# Reading an antibody interface on a bacterial amidohydrolase

The starting design is an antibody Fv modelled against an amidohydrolase family protein from an Actinomycetes bacterium, with both chains touching a surface of helices and loops. The structures and binding outcomes here are all predictions, with no experiments behind them.

Target: MLQPQVLETLKEIAHLGLTLDYVAINDAHIHAIAQVAGKIPSLKIVVDHAAKPDIAGHVLHPWKESMAALASNPQIFTKFSGFNTLSSPQWTVDDWRPYFEHIIDVFTPNRVMTGSDWPFSALANGYSTVWRAQQELIATLSIADQEKIARTTAINFYSLEI

Starting design: VH: EVQLQQSGAELVKPGASVKLSCTASGFTFSKSYIHWVKQRPEKGLEWIGRINPARGTTKYDPKFQDKATITADTSSNTAYLQLSSLTSEDTAVYYCAGEYTSALIYWGQGTTLTVSS VL: DIQMTQSPASLSASVGETVTITCRASGNIFNSLAWYQQKQGKSPQLLVYNAENLADGVPSRFSGSGSGTQYSLKINSLQPEDFGSYYCQHDLNNIWTFGGGTKLEIK

Numbering is sequential along each chain. Antibody residues are labelled VH or VL, and unlabelled residues belong to the target.

VH Arg55 forms a salt bridge with Asp105, VH Tyr100 rests on Ala144, and VH Ser102 hydrogen-bonds to Asn110 and Lys148. VL Phe30 lies against a patch around Phe77 and Phe157, while CDR-L3 meets Pro74, Asn110 and Arg111. Each mutant is built from the current lead, the best design so far, and compared with it.

## VH R55Y

Problem: VH Arg55, in CDR-H2, pairs with Asp105. What happens with tyrosine in its place?

Solution: The mutant ranks far worse, so the starting design remains the lead. No reliable binding arrangement emerges. A neutral ring probably suits this acidic neighbourhood less well than a flexible, positive side chain.

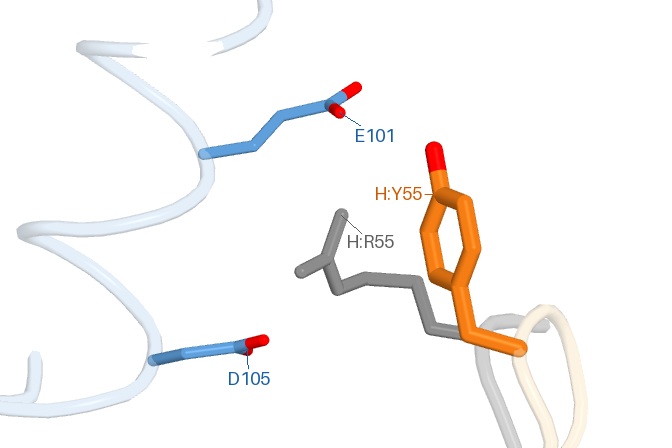
VH R55Y overlaid on the earlier pose near Glu101 and Asp105, with the old side chain gray, the new one orange and target residues blue. Dashes in these pictures mark polar contacts in a single prediction; the text follows the consensus of the predictions, so the two can differ.

## VH T57K + VL S32T

Problem: VH Thr57 in CDR-H2 only grazes Asp105, as VL Ser32 in CDR-L1 does Asn110. How do lysine and threonine compare?

Solution: The pair is far superior by the score and becomes the current lead. VL Thr32 now packs against Asn110, while VH Lys57 still just brushes Asp105. Elsewhere, VL Asp91 gains a salt bridge to Lys148 and VH Arg55 loses its own. The extra methyl group and the positive charge could each help, but their effects cannot be separated.

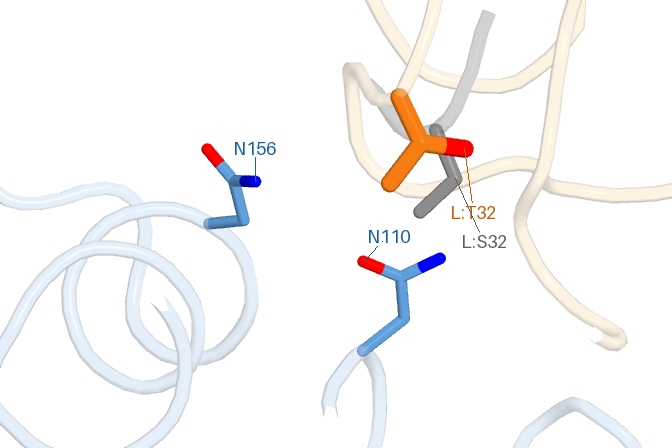
VL S32T beside Asn110 and Asn156.

## VL L92F

Problem: VL Leu92, in CDR-L3, leans on Arg111, and its backbone hydrogen-bonds to Thr108 and Asn110. What does phenylalanine do here?

Solution: It ranks better and is carried forward. VL Phe92 touches Pro74, Phe77, Asn110 and Arg111, keeping the backbone bond to Asn110. Its broad ring likely covers this partly nonpolar patch more fully. VH Tyr33 also gains packing on Asp145.

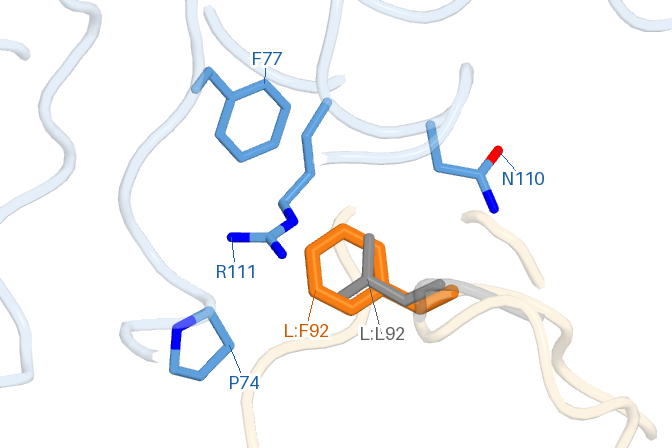
VL L92F among Pro74, Phe77, Asn110 and Arg111.

## VH K31L + VL F30H + VL D91H

Problem: VH Lys31, in CDR-H1, packs on Ile143 and shares a backbone hydrogen bond with it. VL Phe30, in CDR-L1, contacts Lys44, Gln75, Phe77 and Phe157, and VL Asp91, in CDR-L3, pairs with Lys148. How do a leucine and two histidines fare?

Solution: This combination ranks far worse and is dropped. Its placement on the target is uncertain. Losing a nonpolar ring and a charge pair could both matter, though no single substitution can be blamed.

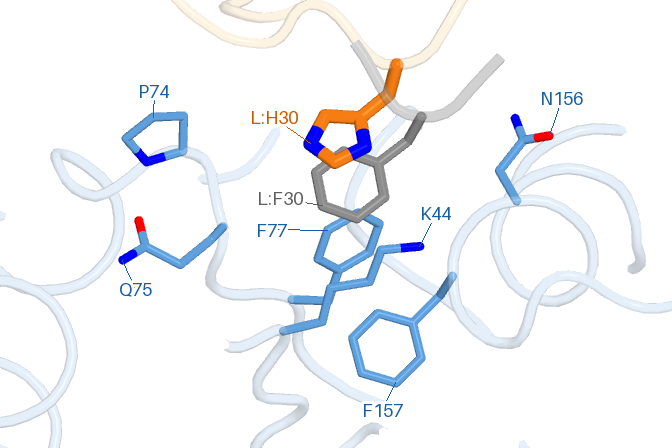
VL F30H with Lys44, Gln75, Phe77 and Phe157.

## VL F92M

Problem: VL Phe92 spans Pro74, Phe77, Asn110 and Arg111. Can methionine play the same part?

Solution: By the score it is far inferior, and phenylalanine stays. VL Met92 packs only on Phe77 and Arg111, and VH loses contacts with Ile143, Ala144 and Asp145. A flat, rigid ring may seat the whole Fv in a way that a flexible chain cannot.

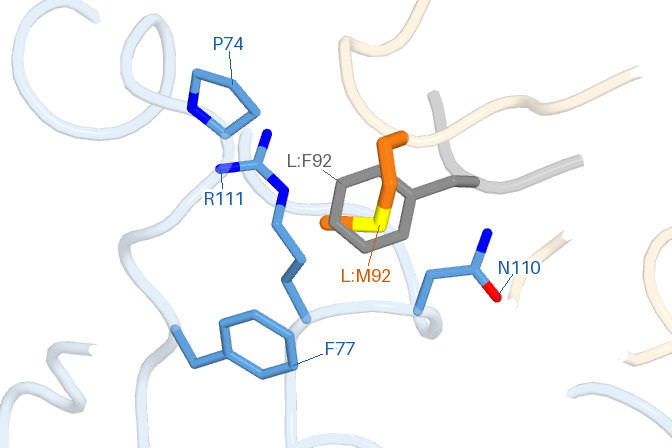
VL F92M near Pro74, Phe77, Asn110 and Arg111.

## VH K31R + VL F92L

Problem: VH Lys31 holds Ile143, and VL Phe92 reaches Phe77 and its neighbours. What follows from arginine at the first and leucine at the second?

Solution: The mutant ranks worse, leaving the lead unchanged. VH Arg31 merely skims the stretch around Ile143, and VL Leu92 packs on Pro74 and Arg111 but misses Phe77. This fits the earlier preference for phenylalanine, although arginine may share the cost.

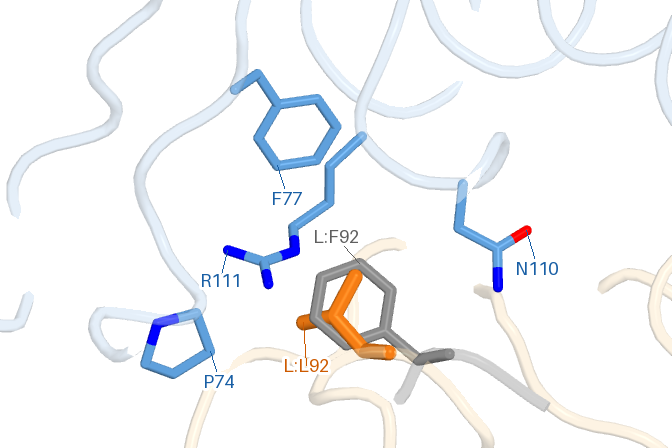
VL F92L near Pro74, Phe77, Asn110 and Arg111.

## VH K31R + VL N31G + VL F92L

Problem: VL Asn31, in CDR-L1, lightly touches Asn156. What if it becomes glycine alongside the previous two substitutions, at the Ile143 and Phe77 contacts?

Solution: The result ranks far worse than the lead and is set aside. VL Gly31 has no lasting target contact, VL Leu92 again misses Phe77, and VH Tyr33 lets go of Ser142 and Asp145. Glycine is the only difference from the previous mutant, so it appears to add a penalty, perhaps by loosening the loop that carries VL Phe30.

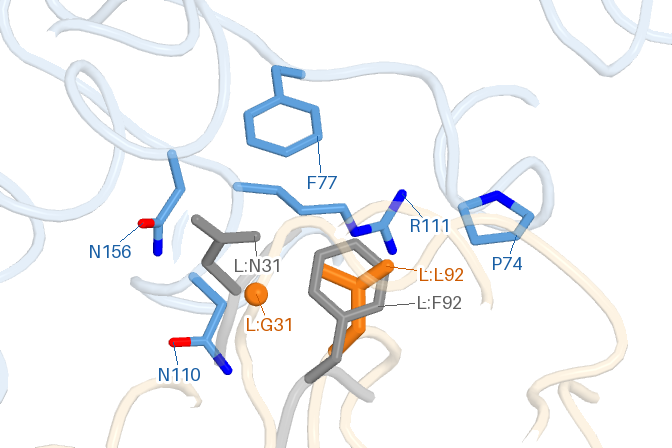
VL F92L and VL N31G with Pro74, Phe77, Arg111 and Asn156.

## VH K31Y + VH Y33N + VL F30H

Problem: In CDR-H1, VH Lys31 meets Ile143, while VH Tyr33 packs on Ser142 and hydrogen-bonds to Asp145. VL Phe30 covers the Phe77 and Phe157 patch. How do tyrosine, asparagine and histidine perform, respectively?

Solution: Together they are far inferior by the score, so the lead stands. VH Tyr31 preserves the Ile143 contacts, but VH Asn33 hardly reaches its partners, and VL His30 loses Gln75 and Phe157. The two smaller, more polar side chains are the likelier causes, though neither is tested alone.

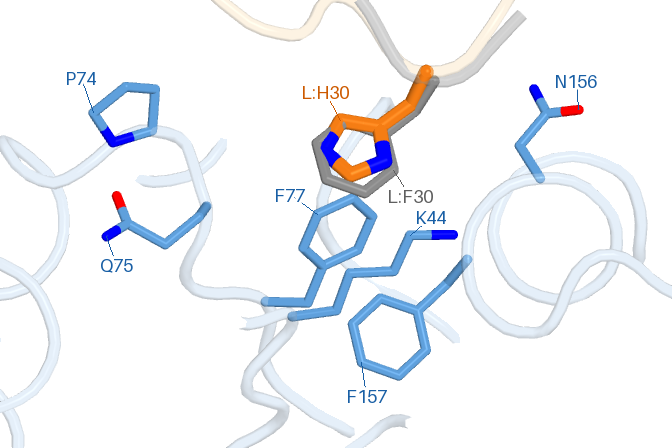
VL F30H beside Lys44, Gln75, Phe77 and Phe157.

## VH R55N + VL F30T + VL F92Y

Problem: VH Arg55 now rests on Thr140 and hydrogen-bonds to its backbone, while VL Phe30 and VL Phe92 both touch Phe77. What do asparagine, threonine and tyrosine make of these sites?

Solution: The mutant ranks far worse and goes no further. It finds no dependable pose. Shortening two contact residues is a plausible cause, so this says little about tyrosine alone at VL 92.

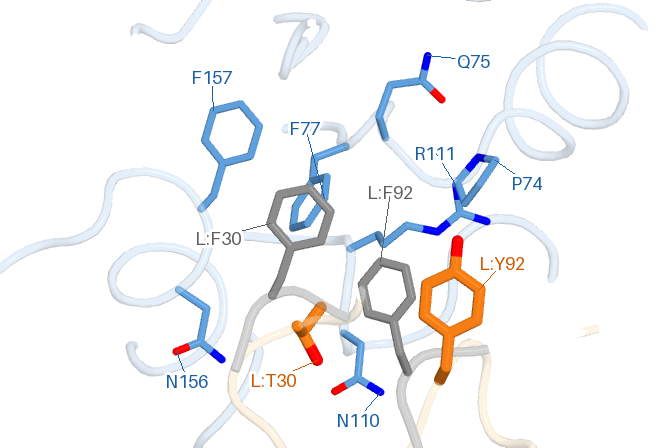
VL F30T and VL F92Y overlaid on the earlier pose near Pro74, Phe77, Arg111 and Phe157.

## VL D91T

Problem: VL Asp91 forms a salt bridge with Lys148 and a backbone hydrogen bond to Asn110. How does threonine compare?

Solution: Threonine ranks far worse, and aspartate is retained. The complex can no longer be placed with confidence. This lone substitution removes the negative charge facing Lys148, which likely explains the drop.

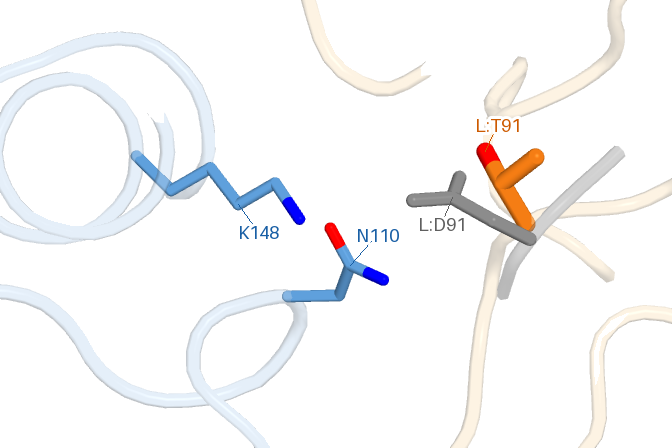
VL D91T next to Asn110 and Lys148.

## VH S30T + VH K31R + VL T32I

Problem: VH Ser30, in CDR-H1, makes no consistent contact, VH Lys31 sits on Ile143, and VL Thr32 now only brushes Asn110 and Asn156. What comes of enlarging all three?

Solution: The score puts this mutant far below the lead, which is kept. Yet VH Arg31 retains the Ile143 contacts, VL Ile32 packs on Asn110, and VH Thr30 stays clear of the target. The contacts do not explain the decline.

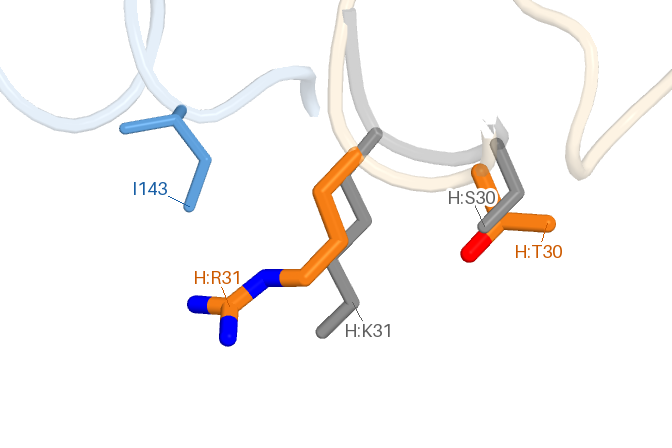
VH S30T and VH K31R near Ile143.

## VH K31N + VL D91Q

Problem: VH Lys31 contacts Ile143, and VL Asp91 pairs with Lys148. Can neutral amides stand in for these charged residues?

Solution: They rank worse and are not adopted. VH Asn31 still packs on Ile143 but loses the backbone bond. VL Gln91 hydrogen-bonds to Asn110 and Lys148, which may partly replace the salt bridge and explain a milder decline than with threonine.

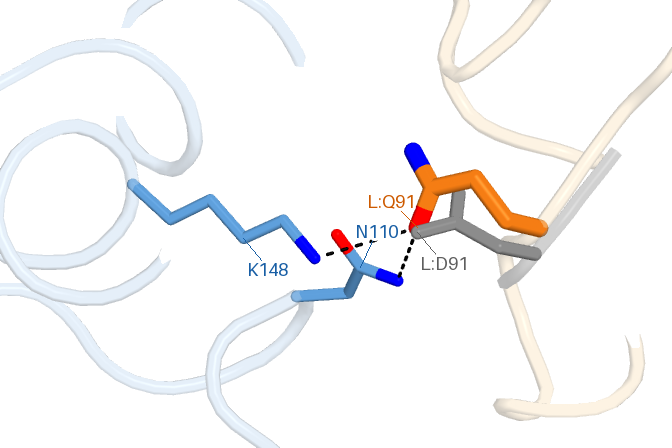
VL D91Q next to Asn110 and Lys148.

## VL F30S

Problem: VL Phe30 packs against Lys44, Gln75, Phe77 and Phe157, with a backbone hydrogen bond to Asn156. What is the effect of serine?

Solution: Serine is far inferior by the score, so the lead holds. No convincing pose is found. A small hydroxyl side chain presumably cannot cover this aromatic patch, a reading that also fits the histidine and threonine mutants.

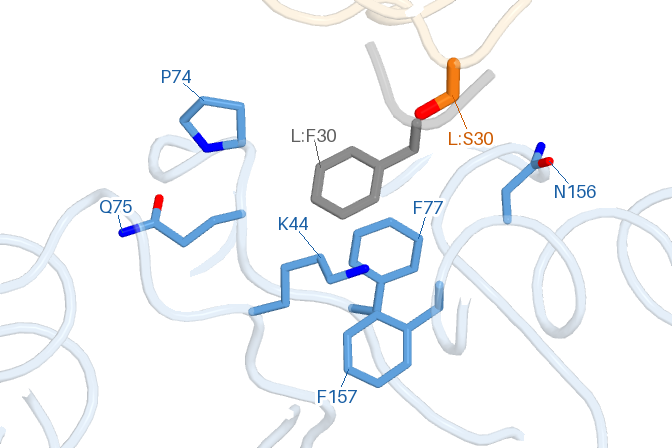
VL F30S with Lys44, Gln75, Phe77 and Phe157.

## VH P53L + VH L104S + VL I95M

Problem: VH Pro53 in CDR-H2, VH Leu104 in CDR-H3 and VL Ile95 in CDR-L3 have no persistent target contacts. What happens when they become leucine, serine and methionine?

Solution: The mutant ranks far better and takes over as lead. The new residues also stay off the target, but VH Ala54 gains packing on Leu141 and Ser142, and VH Arg55 trades its Thr140 hydrogen bond for packing on Ile104. An unfavorable approach between VH Glu99 and Asp145 also disappears. The loops may have settled differently, though the credit cannot be assigned to one substitution.

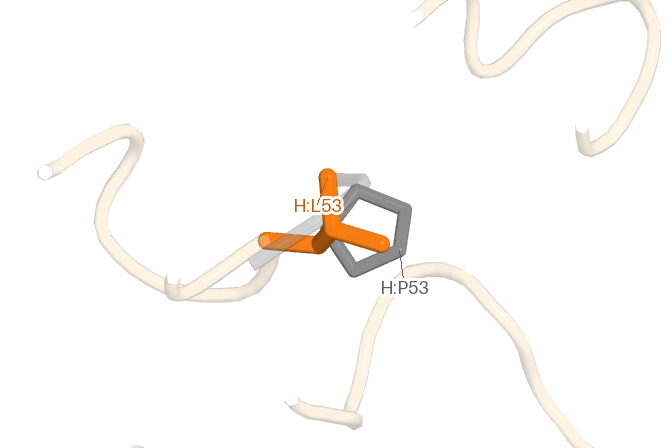
VH P53L, with no target residue close enough to be drawn.

## The resulting design

That last mutant is the best overall, ranking far better than the start with a confidently predicted interface. It carries VH P53L + T57K + L104S and VL S32T + L92F + I95M.

Final design: VH: EVQLQQSGAELVKPGASVKLSCTASGFTFSKSYIHWVKQRPEKGLEWIGRINLARGKTKYDPKFQDKATITADTSSNTAYLQLSSLTSEDTAVYYCAGEYTSASIYWGQGTTLTVSS VL: DIQMTQSPASLSASVGETVTITCRASGNIFNTLAWYQQKQGKSPQLLVYNAENLADGVPSRFSGSGSGTQYSLKINSLQPEDFGSYYCQHDFNNMWTFGGGTKLEIK

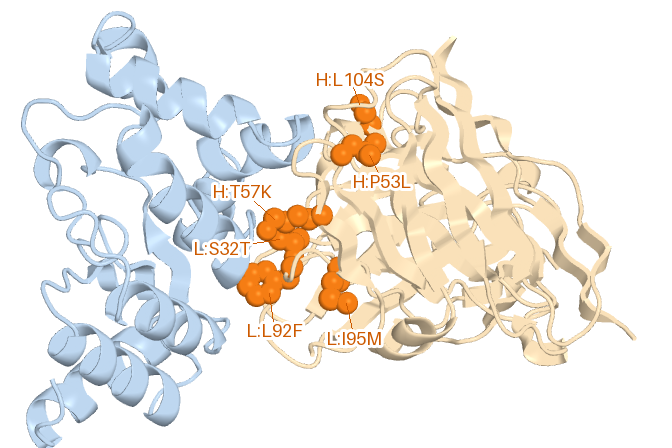
The final complex, with the target pale blue, the binder pale orange and side chains that differ from the start as orange spheres.

## What this target wants

The predictions favor phenylalanine at both VL 30 and VL 92, covering the surface around Pro74, Phe77 and Phe157, and a negative aspartate at VL 91 facing Lys148. These positions have the clearest support from single substitutions.

On VH, they favor arginine over tyrosine at 55. In the final model, both VH Arg55 and VH Lys57 form salt bridges with Asp105. VH Lys31 on Ile143, VH Tyr33 on Ser142 and Asp145, and VL Thr32 on Asn110 look worth keeping, though they were only changed in combinations.

The modelled results argue against small or polar residues at VL 30, leucine or methionine at VL 92, a neutral side chain at VL 91, and probably glycine at VL 31. They also favor exploring loop positions that do not touch the target, where substitutions may improve how the contact residues sit.